Designing a minibinder for an Actinomycetes nucleotidyltransferase domain-containing protein

The target is a nucleotidyltransferase domain-containing protein from Actinomycetes.

Target sequence: MTDHAPTAALLDRFVTDIAPLVPLVSVWAHGSLAGGDYQPGRSDLDLIAVLPRPCTPEEEGRLAEVHGRLGAAIPLAAKLHCGYAAVTELDDPARSHLTWAHEEIIRRPITPVTRRELHDFG

Starting binder sequence: HHKKGSRALVYHVVKWGGKQKIYPIILDFRLTDKEVKKILNKLIKKALKDFKNPSKAFKKYLKENAKIIFKDFKVMKKAWKNQ

Folding the sequences together gives this model.
Amino acid sequence: MTDHAPTAALLDRFVTDIAPLVPLVSVWAHGSLAGGDYQPGRSDLDLIAVLPRPCTPEEEGRLAEVHGRLGAAIPLAAKLHCGYAAVTELDDPARSHLTWAHEEIIRRPITPVTRRELHDFG
Amino acid sequence: HHKKGSRALVYHVVKWGGKQKIYPIILDFRLTDKEVKKILNKLIKKALKDFKNPSKAFKKYLKENAKIIFKDFKVMKKAWKNQ
Repeated sequence: MTDHAPTAALLDRFVTDIAPLVPLVSVWAHGSLAGGDYQPGRSDLDLIAVLPRPCTPEEEGRLAEVHGRLGAAIPLAAKLHCGYAAVTELDDPARSHLTWAHEEIIRRPITPVTRRELHDFG
Repeated sequence: HHKKGSRALVYHVVKWGGKQKIYPIILDFRLTDKEVKKILNKLIKKALKDFKNPSKAFKKYLKENAKIIFKDFKVMKKAWKNQ
């Protein structure tokens, strides 16, 4: 857990809010948040939400609504970057996954470099 | 310095019967597979207590989720080792 109380509260609320919307198994923190060089308000909050299957379009819409609501209510949520990936997609770098980043929902490929970045906090 | 970022913060989500609980844990990539399985088994026991549900279906659900988390841990541990 981060020592920054507003960040910890945001992460808890985020996971609580998305958990009813999708068949969520886990959420993993990566980037500076996991490495201990996290700077509140400056560093991105880099997350990967893991599901047993890809999101449906309806689930994507519900997730986008949660991200929008959090972004409107909590300034720190502007730093929230969350990929939504199925377990089977994590082993295949040719696949893409749903990512919420920069206050938009986008799709981008899952790659071994992305997984390594979770653990390289130079 | 040596390899960095050996710790992962993981939120384990349990949803059953209209209830949900979220279990934050820290998994260290330096742990053995056996030690990680022990941690995940403790989470299963805690969830069984918290939901007060001894059914076979719920146990199966918890075991399947733990298998997914363990699979992801192994993927991320391999990436950590190869940095």

Nothing here comes from a binding experiment; every structure and outcome is a computed prediction.

How do isoleucine in place of the binder's Lys15 and valine in place of its Ala79 alter recognition of the target? Result: predicted recognition is about the same. On the first strand, Ile15 still touches target Ala19 but cannot make lysine's hydrogen bonds to the backbone of Ala19 and Val22. On the second helix, Val79 loses target Arg115. A new hydrogen bond from binder Asp72 to target Trp28 may compensate. The starting design remains the template, the best so far and the basis for each new candidate.

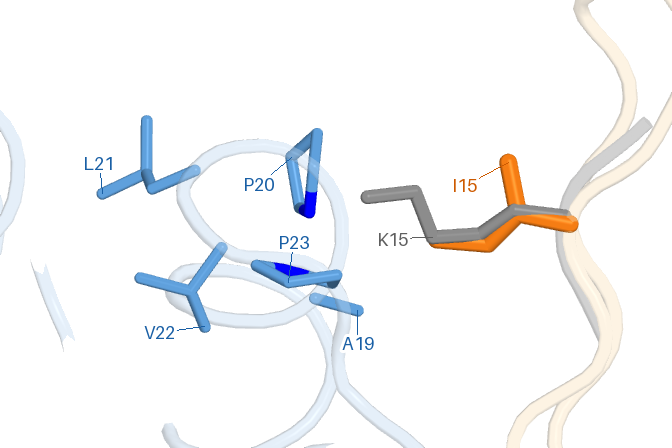
Isoleucine in place of Lys15 near target Ala19 and Val22, with the old side chain gray, the new one orange and target residues blue. In every panel, a dashed line is a polar contact in that particular model; the text counts only contacts that most of the models share.

Is there any binding benefit from threonine in place of binder Val10 and leucine in place of Ile69? Result: none, the pair is a predicted liability. Thr10 stays against target Trp28 and adds a hydrogen bond to the Val27 backbone, while Leu69, on the second helix, gives up target Val25 and only grazes Ser26 and Trp28. Either substitution could be responsible.

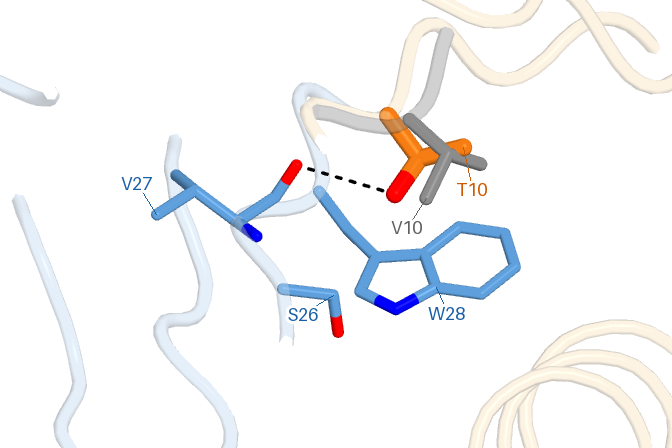
Threonine in place of Val10, with target Ser26, Val27 and Trp28.

Is the candidate with valine in place of binder Tyr11 a downgrade from the template? Result: yes, a predicted downgrade. The backbone hydrogen bond pairing this strand with target Val27 survives, but where tyrosine lies against both Val15 and Val27, valine reaches only Val15. The binder also repositions. A short side chain probably cannot span the target's helix and strand.

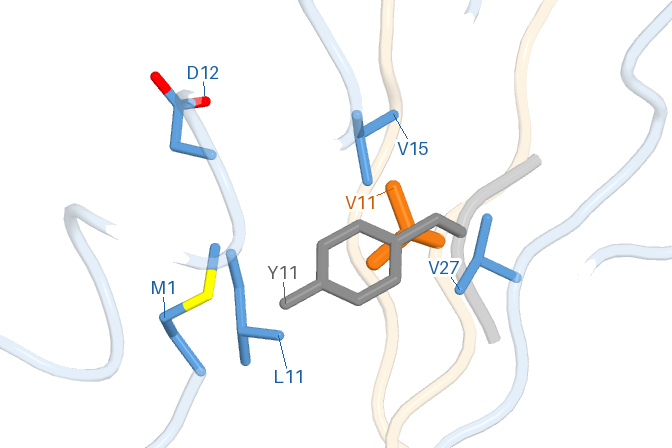
Valine in place of Tyr11, with target Val15 and Val27.

What do aspartate in place of binder Lys71 and proline in place of Ala79 do to recognition? Result: it is essentially unchanged in the model. Asp71 lets go of target Val87, and Pro79 trades Arg115 for a faint touch on His119. Binder Phe73 gains contact with target Trp28. Proline usually disrupts helices, so the tolerance suggests this end of the helix matters relatively little.

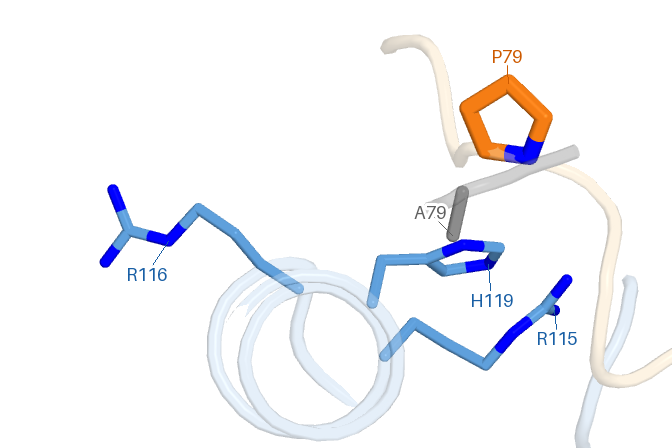
Proline in place of Ala79, with target Arg115 and His119.

Does methionine in place of binder Ile22 bring any binding benefit? Result: no predicted benefit, and no harm. From the second strand, both side chains rest on Val15 and Thr16 of a target helix. A flexible hydrophobic side chain apparently serves as well as a branched one, and the template stays as it is.

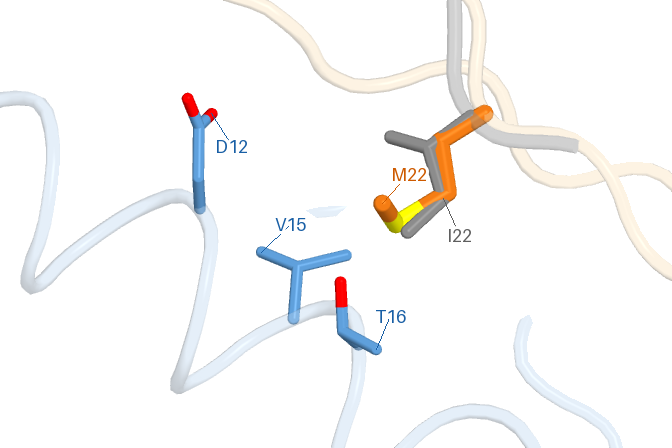
Methionine in place of Ile22, with target Asp12, Val15 and Thr16.

Should threonine in place of binder Ile22, with glutamate in place of Val75, count as a downgrade? Result: yes, the prediction is a downgrade. The smaller, more polar Thr22 keeps target Val15 but loses Thr16. On the second helix, Glu75 drops valine's contact with target Arg115 and forms no lasting salt bridge despite its opposite charge. Both losses may contribute.

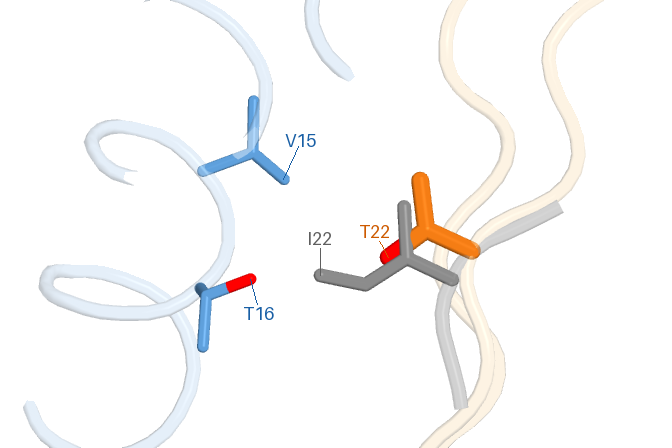
Threonine in place of Ile22, with target Val15 and Thr16.

How does recognition respond to glutamine in place of binder Tyr11 and methionine in place of Val13? Result: predicted recognition worsens sharply. Both keep their backbone hydrogen bonds to the target strand, but Gln11 loses the ring's packing against target Val15 and Val27. Met13 retains target Leu24 and exchanges Val25 for Ala19. Given the earlier valine result, the missing ring is a likely contributor, though methionine may share the blame.

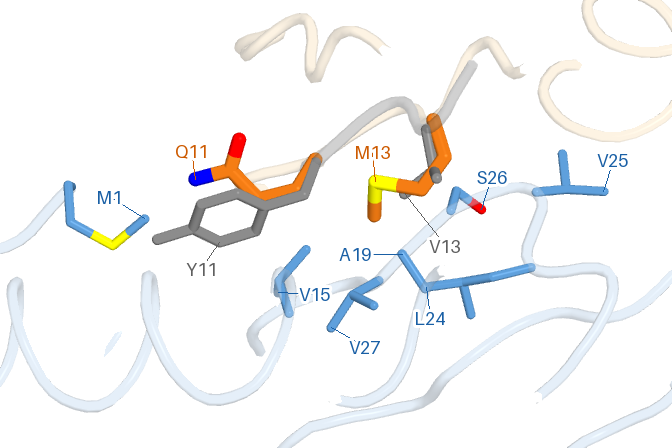
Glutamine in place of Tyr11 and methionine in place of Val13, with target Val15, Ala19, Leu24, Val25 and Val27.

Is anything gained from glutamate in place of binder Val10? Result: no, it is a predicted liability. Glu10 keeps valine's contact with target Trp28 and adds Ser26, but finds no charged partner. Both polar replacements here appear in poorer candidates, suggesting that this spot prefers a nonpolar side chain. Valine is also a better strand former than glutamate.

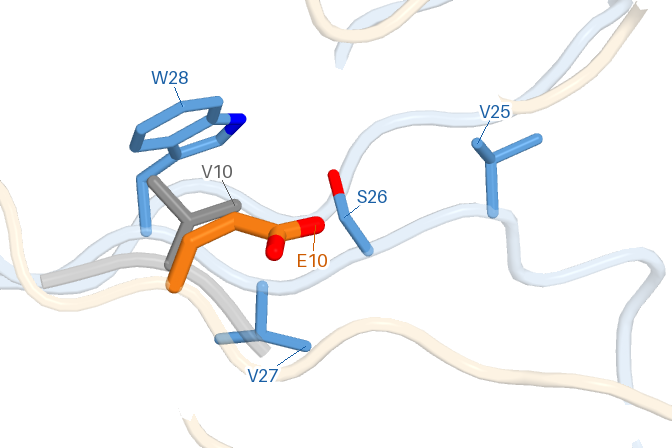
Glutamate in place of Val10, with target Ser26 and Trp28.

Is the candidate with leucine in place of binder Phe29 and lysine in place of Asn65 a step down? Result: yes, a predicted downgrade. Leu29, in a loop, lacks the ring's contact with target His119. Lys65, on the second helix, stays on target Val25 and adds a hydrogen bond to the Leu24 backbone. The binder settles differently, and its Met76 and Trp80 leave target Leu118 and His119, which may outweigh the new bond.

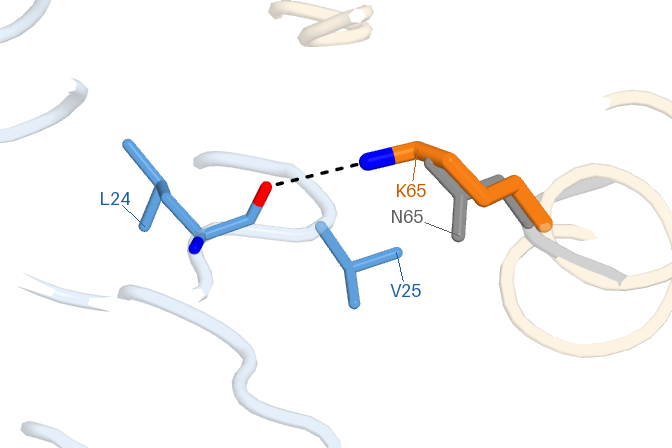
Lysine in place of Asn65, with target Leu24 and Val25.

How do leucine in place of binder Ala79 and tyrosine in place of Trp80 affect recognition? Result: it worsens in the model. The old residues touch target Arg115 and His119 respectively, while neither new one holds a contact. A salt bridge appears between binder Lys71 and target Asp91, but the candidate still falls behind. Similar losses are tolerated in earlier candidates, so the contacts leave this decline partly unexplained.

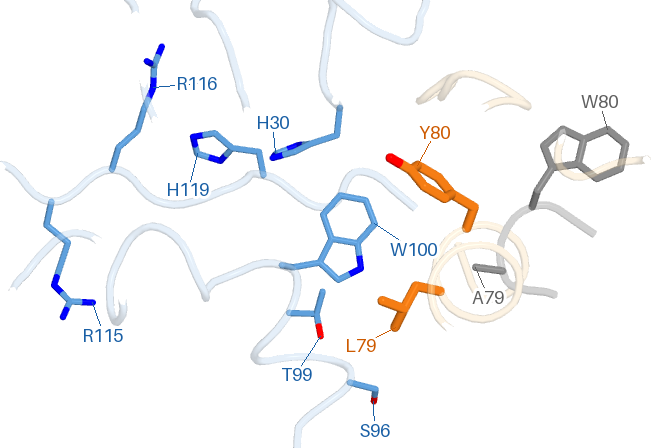
Leucine in place of Ala79 and tyrosine in place of Trp80, with target Arg115 and His119.

Is there a binding benefit from glutamine in place of binder Lys15 and tyrosine in place of Phe73? Result: yes, a predicted benefit. Gln15 keeps the hydrogen bonds to the backbone of target Ala19 and Val22 and adds Leu24 as the binder shifts. An amide can both donate and accept hydrogen bonds, which plausibly suits this loop's backbone. On the second helix, Tyr73 only brushes target Trp28, as phenylalanine does. The contacts point toward glutamine, but neither substitution is tested alone. Both enter the template.

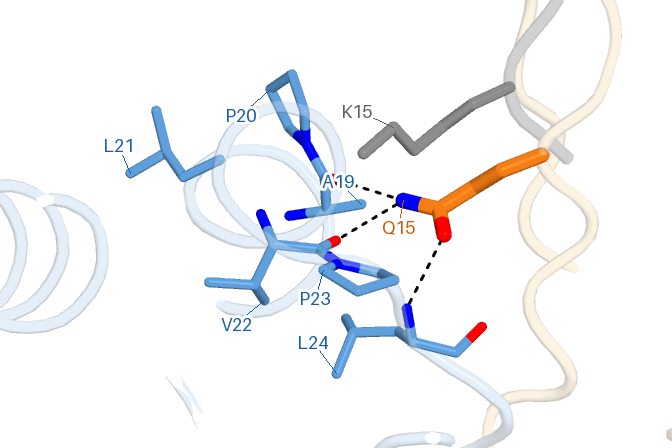
Glutamine in place of Lys15, with target Ala19, Val22 and Leu24.

Should lysine in place of binder Glu64 be considered a downgrade? Result: no, a predicted upgrade. Neither residue has a lasting target contact from this spot on the second helix, so contacts do not explain it. Reversing the charge might act through longer-range electrostatics or the binder's own stability. Lys64 is carried forward.

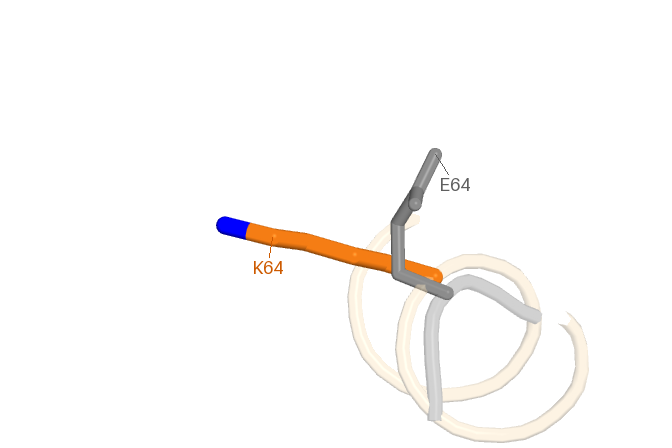
Lysine in place of Glu64, with no target residue near enough to be drawn.

How does phenylalanine in place of binder Tyr11 alter recognition? Result: predicted recognition worsens. In the current template, tyrosine lies against target Leu11, Asp12, Val15 and Val27 and hydrogen bonds to Asp12. Phenylalanine keeps the three hydrophobic partners and the strand pairing but loses Asp12. Since only a hydroxyl is removed, this position appears to need both the ring and its polar tip.

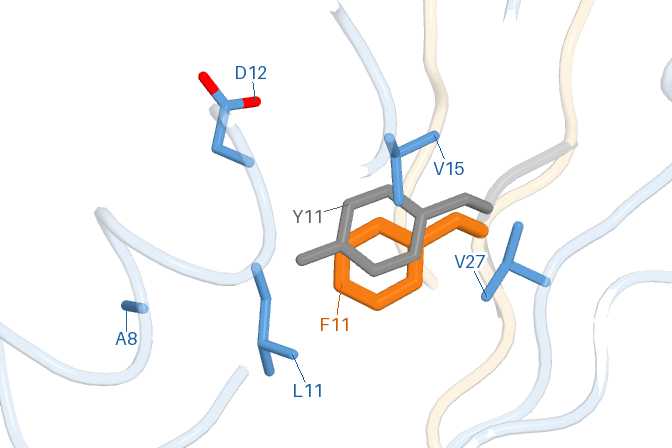
Phenylalanine in place of Tyr11, with target Leu11, Asp12, Val15 and Val27.

Does binding benefit from phenylalanine in place of binder Ala8 and glycine in place of Asn65? Result: no, the pair is a large predicted liability. Phe8, on the first strand, extends alanine's contact with target Trp28 to His30, while Gly65 nearly loses target Val25. Binder Gln15 also loses its hydrogen bond to target Val22. Glycine may weaken the helix, or the rigid ring may fit poorly; this candidate cannot separate the two.

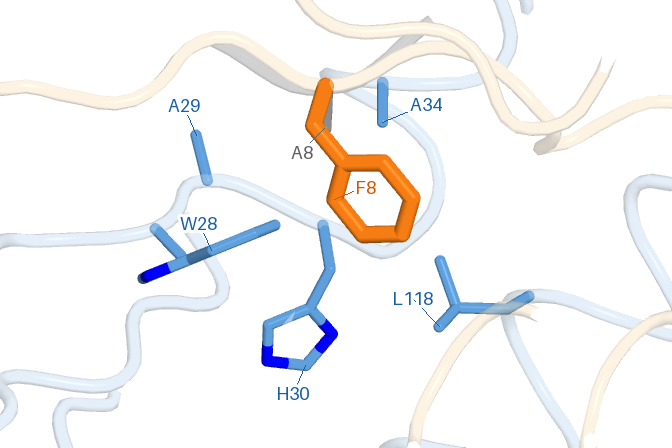
Phenylalanine in place of Ala8, with target Trp28 and His30.

Is methionine in place of binder Asp72 a downgrade? Result: no, essentially a lateral move in the prediction. Aspartate touches target Trp28 from the second helix, and methionine reaches Ile48, Val50 and Leu90 as well. That looks a good hydrophobic match, but the hydrogen bonds from binder Tyr11 to target Asp12 and from binder Gln15 to target Val22 disappear, perhaps canceling the gain. The template keeps Asp72.

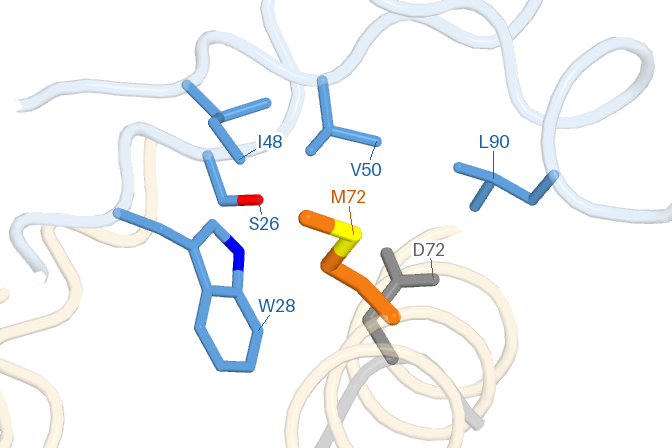
Methionine in place of Asp72, with target Trp28, Ile48, Val50 and Leu90.

What happens to recognition with lysine in place of binder Ile26 and valine in place of Ile69? Result: it is predicted to worsen. Lys26, on the second strand, preserves the contact with target Met1. The template's Ile69 sits against target Val25, Ser26 and Trp28, which the shorter valine hardly reaches. The binder moves, and its Tyr11 loses the bond to target Asp12. Together with the leucine candidate, this hints that isoleucine's shape matters, though neither test isolates it.

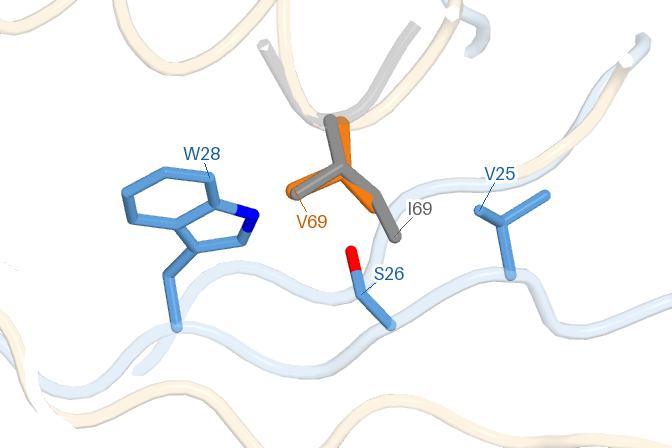
Valine in place of Ile69, with target Val25, Ser26 and Trp28.

Is there any binding benefit from leucine in place of binder Ala8 and lysine in place of Leu9? Result: yes, a predicted benefit. Leu8 presents a larger hydrophobic side chain to target Trp28. Lys9 keeps the backbone hydrogen bond to target Ala29 and trades packing on that residue for contact with Met1 and a salt bridge to Asp12. Either could help, and both join the template.

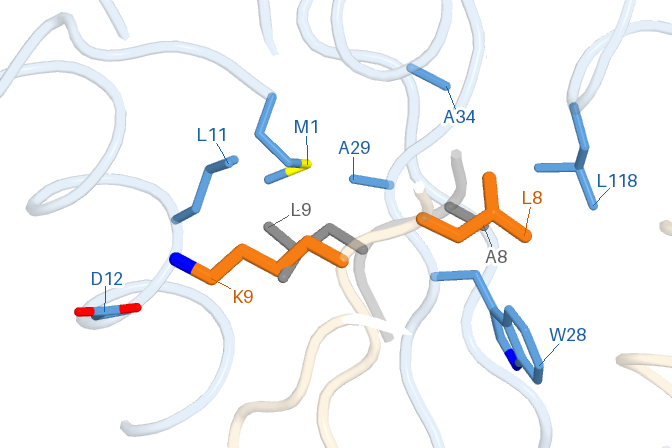
Leucine in place of Ala8 and lysine in place of Leu9, with target Met1, Asp12, Trp28 and Ala29.

Is the candidate with valine in place of binder Gln15 and asparagine in place of Gln83 a downgrade? Result: yes, a large predicted downgrade. Val15 merely touches target Ala19, forfeiting glutamine's hydrogen bonds to the backbone of Ala19, Val22 and Leu24. At the binder's tip, Asn83 loses only fleeting contacts with target Asp120 and Phe121. The binder shifts, and its Lys9 and Tyr11 both release target Asp12. Isoleucine at position 15 is tolerated in the starting design, so the damage may reflect this template's reliance on glutamine to hold its orientation.

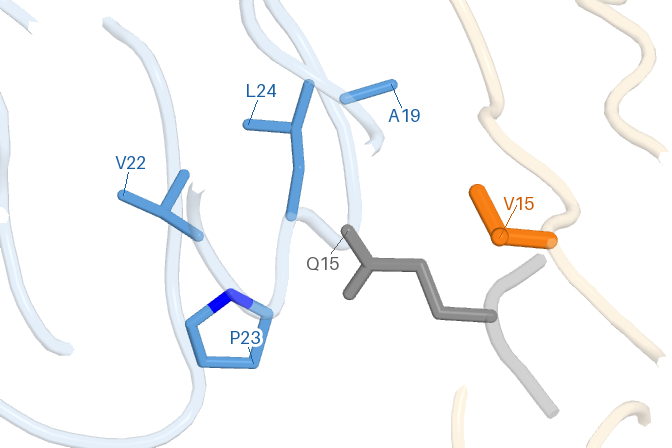
Valine in place of Gln15, with target Ala19, Val22, Pro23 and Leu24.

The best design overall carries Leu8, Lys9, Gln15, Lys64 and Tyr73. It is predicted to be far better than the start, with a confidently modelled interface.

Final binder sequence: HHKKGSRLKVYHVVQWGGKQKIYPIILDFRLTDKEVKKILNKLIKKALKDFKNPSKAFKKYLKKNAKIIFKDYKVMKKAWKNQ

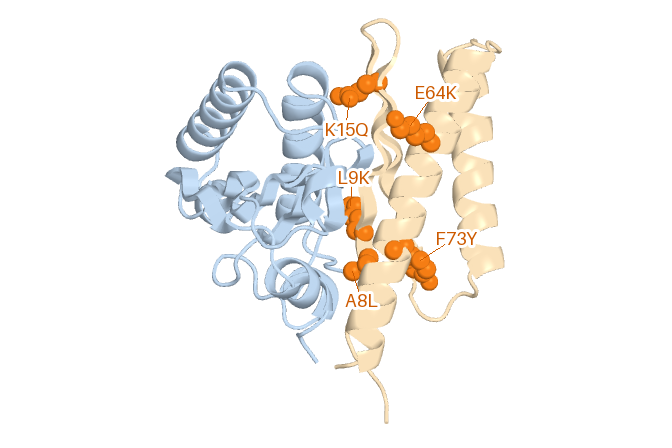
The whole final complex, with the target pale blue, the binder pale orange and side chains that differ from the start as orange spheres.

The predictions favor a binder strand that pairs, through positions 9, 11 and 13, with the backbone of target Ala29, Val27 and Val25. Tyrosine at binder position 11 is the clearest preference, its ring covering target Leu11, Val15 and Val27 and its hydroxyl engaging Asp12. The best design adds lysine at 9 for that same aspartate, and glutamine at 15 for the backbone around target Ala19 to Leu24, though each arrives with a second substitution.

Around this strand, the models favor aliphatic side chains: leucine at binder position 8 and valine at 10 against target Trp28, isoleucine or methionine at 22 against the target helix, and isoleucine at 69 across the target strand. Lysine is preferred to glutamate at 64, without a direct contact. The predictions argue against replacing Tyr11 or putting an acid at 10 and, less certainly, against shrinking positions 22, 65 and 69 or giving up Gln15. Extra hydrophobic contact at 72 brings no predicted gain when hydrogen bonds from the first strand are lost along with it.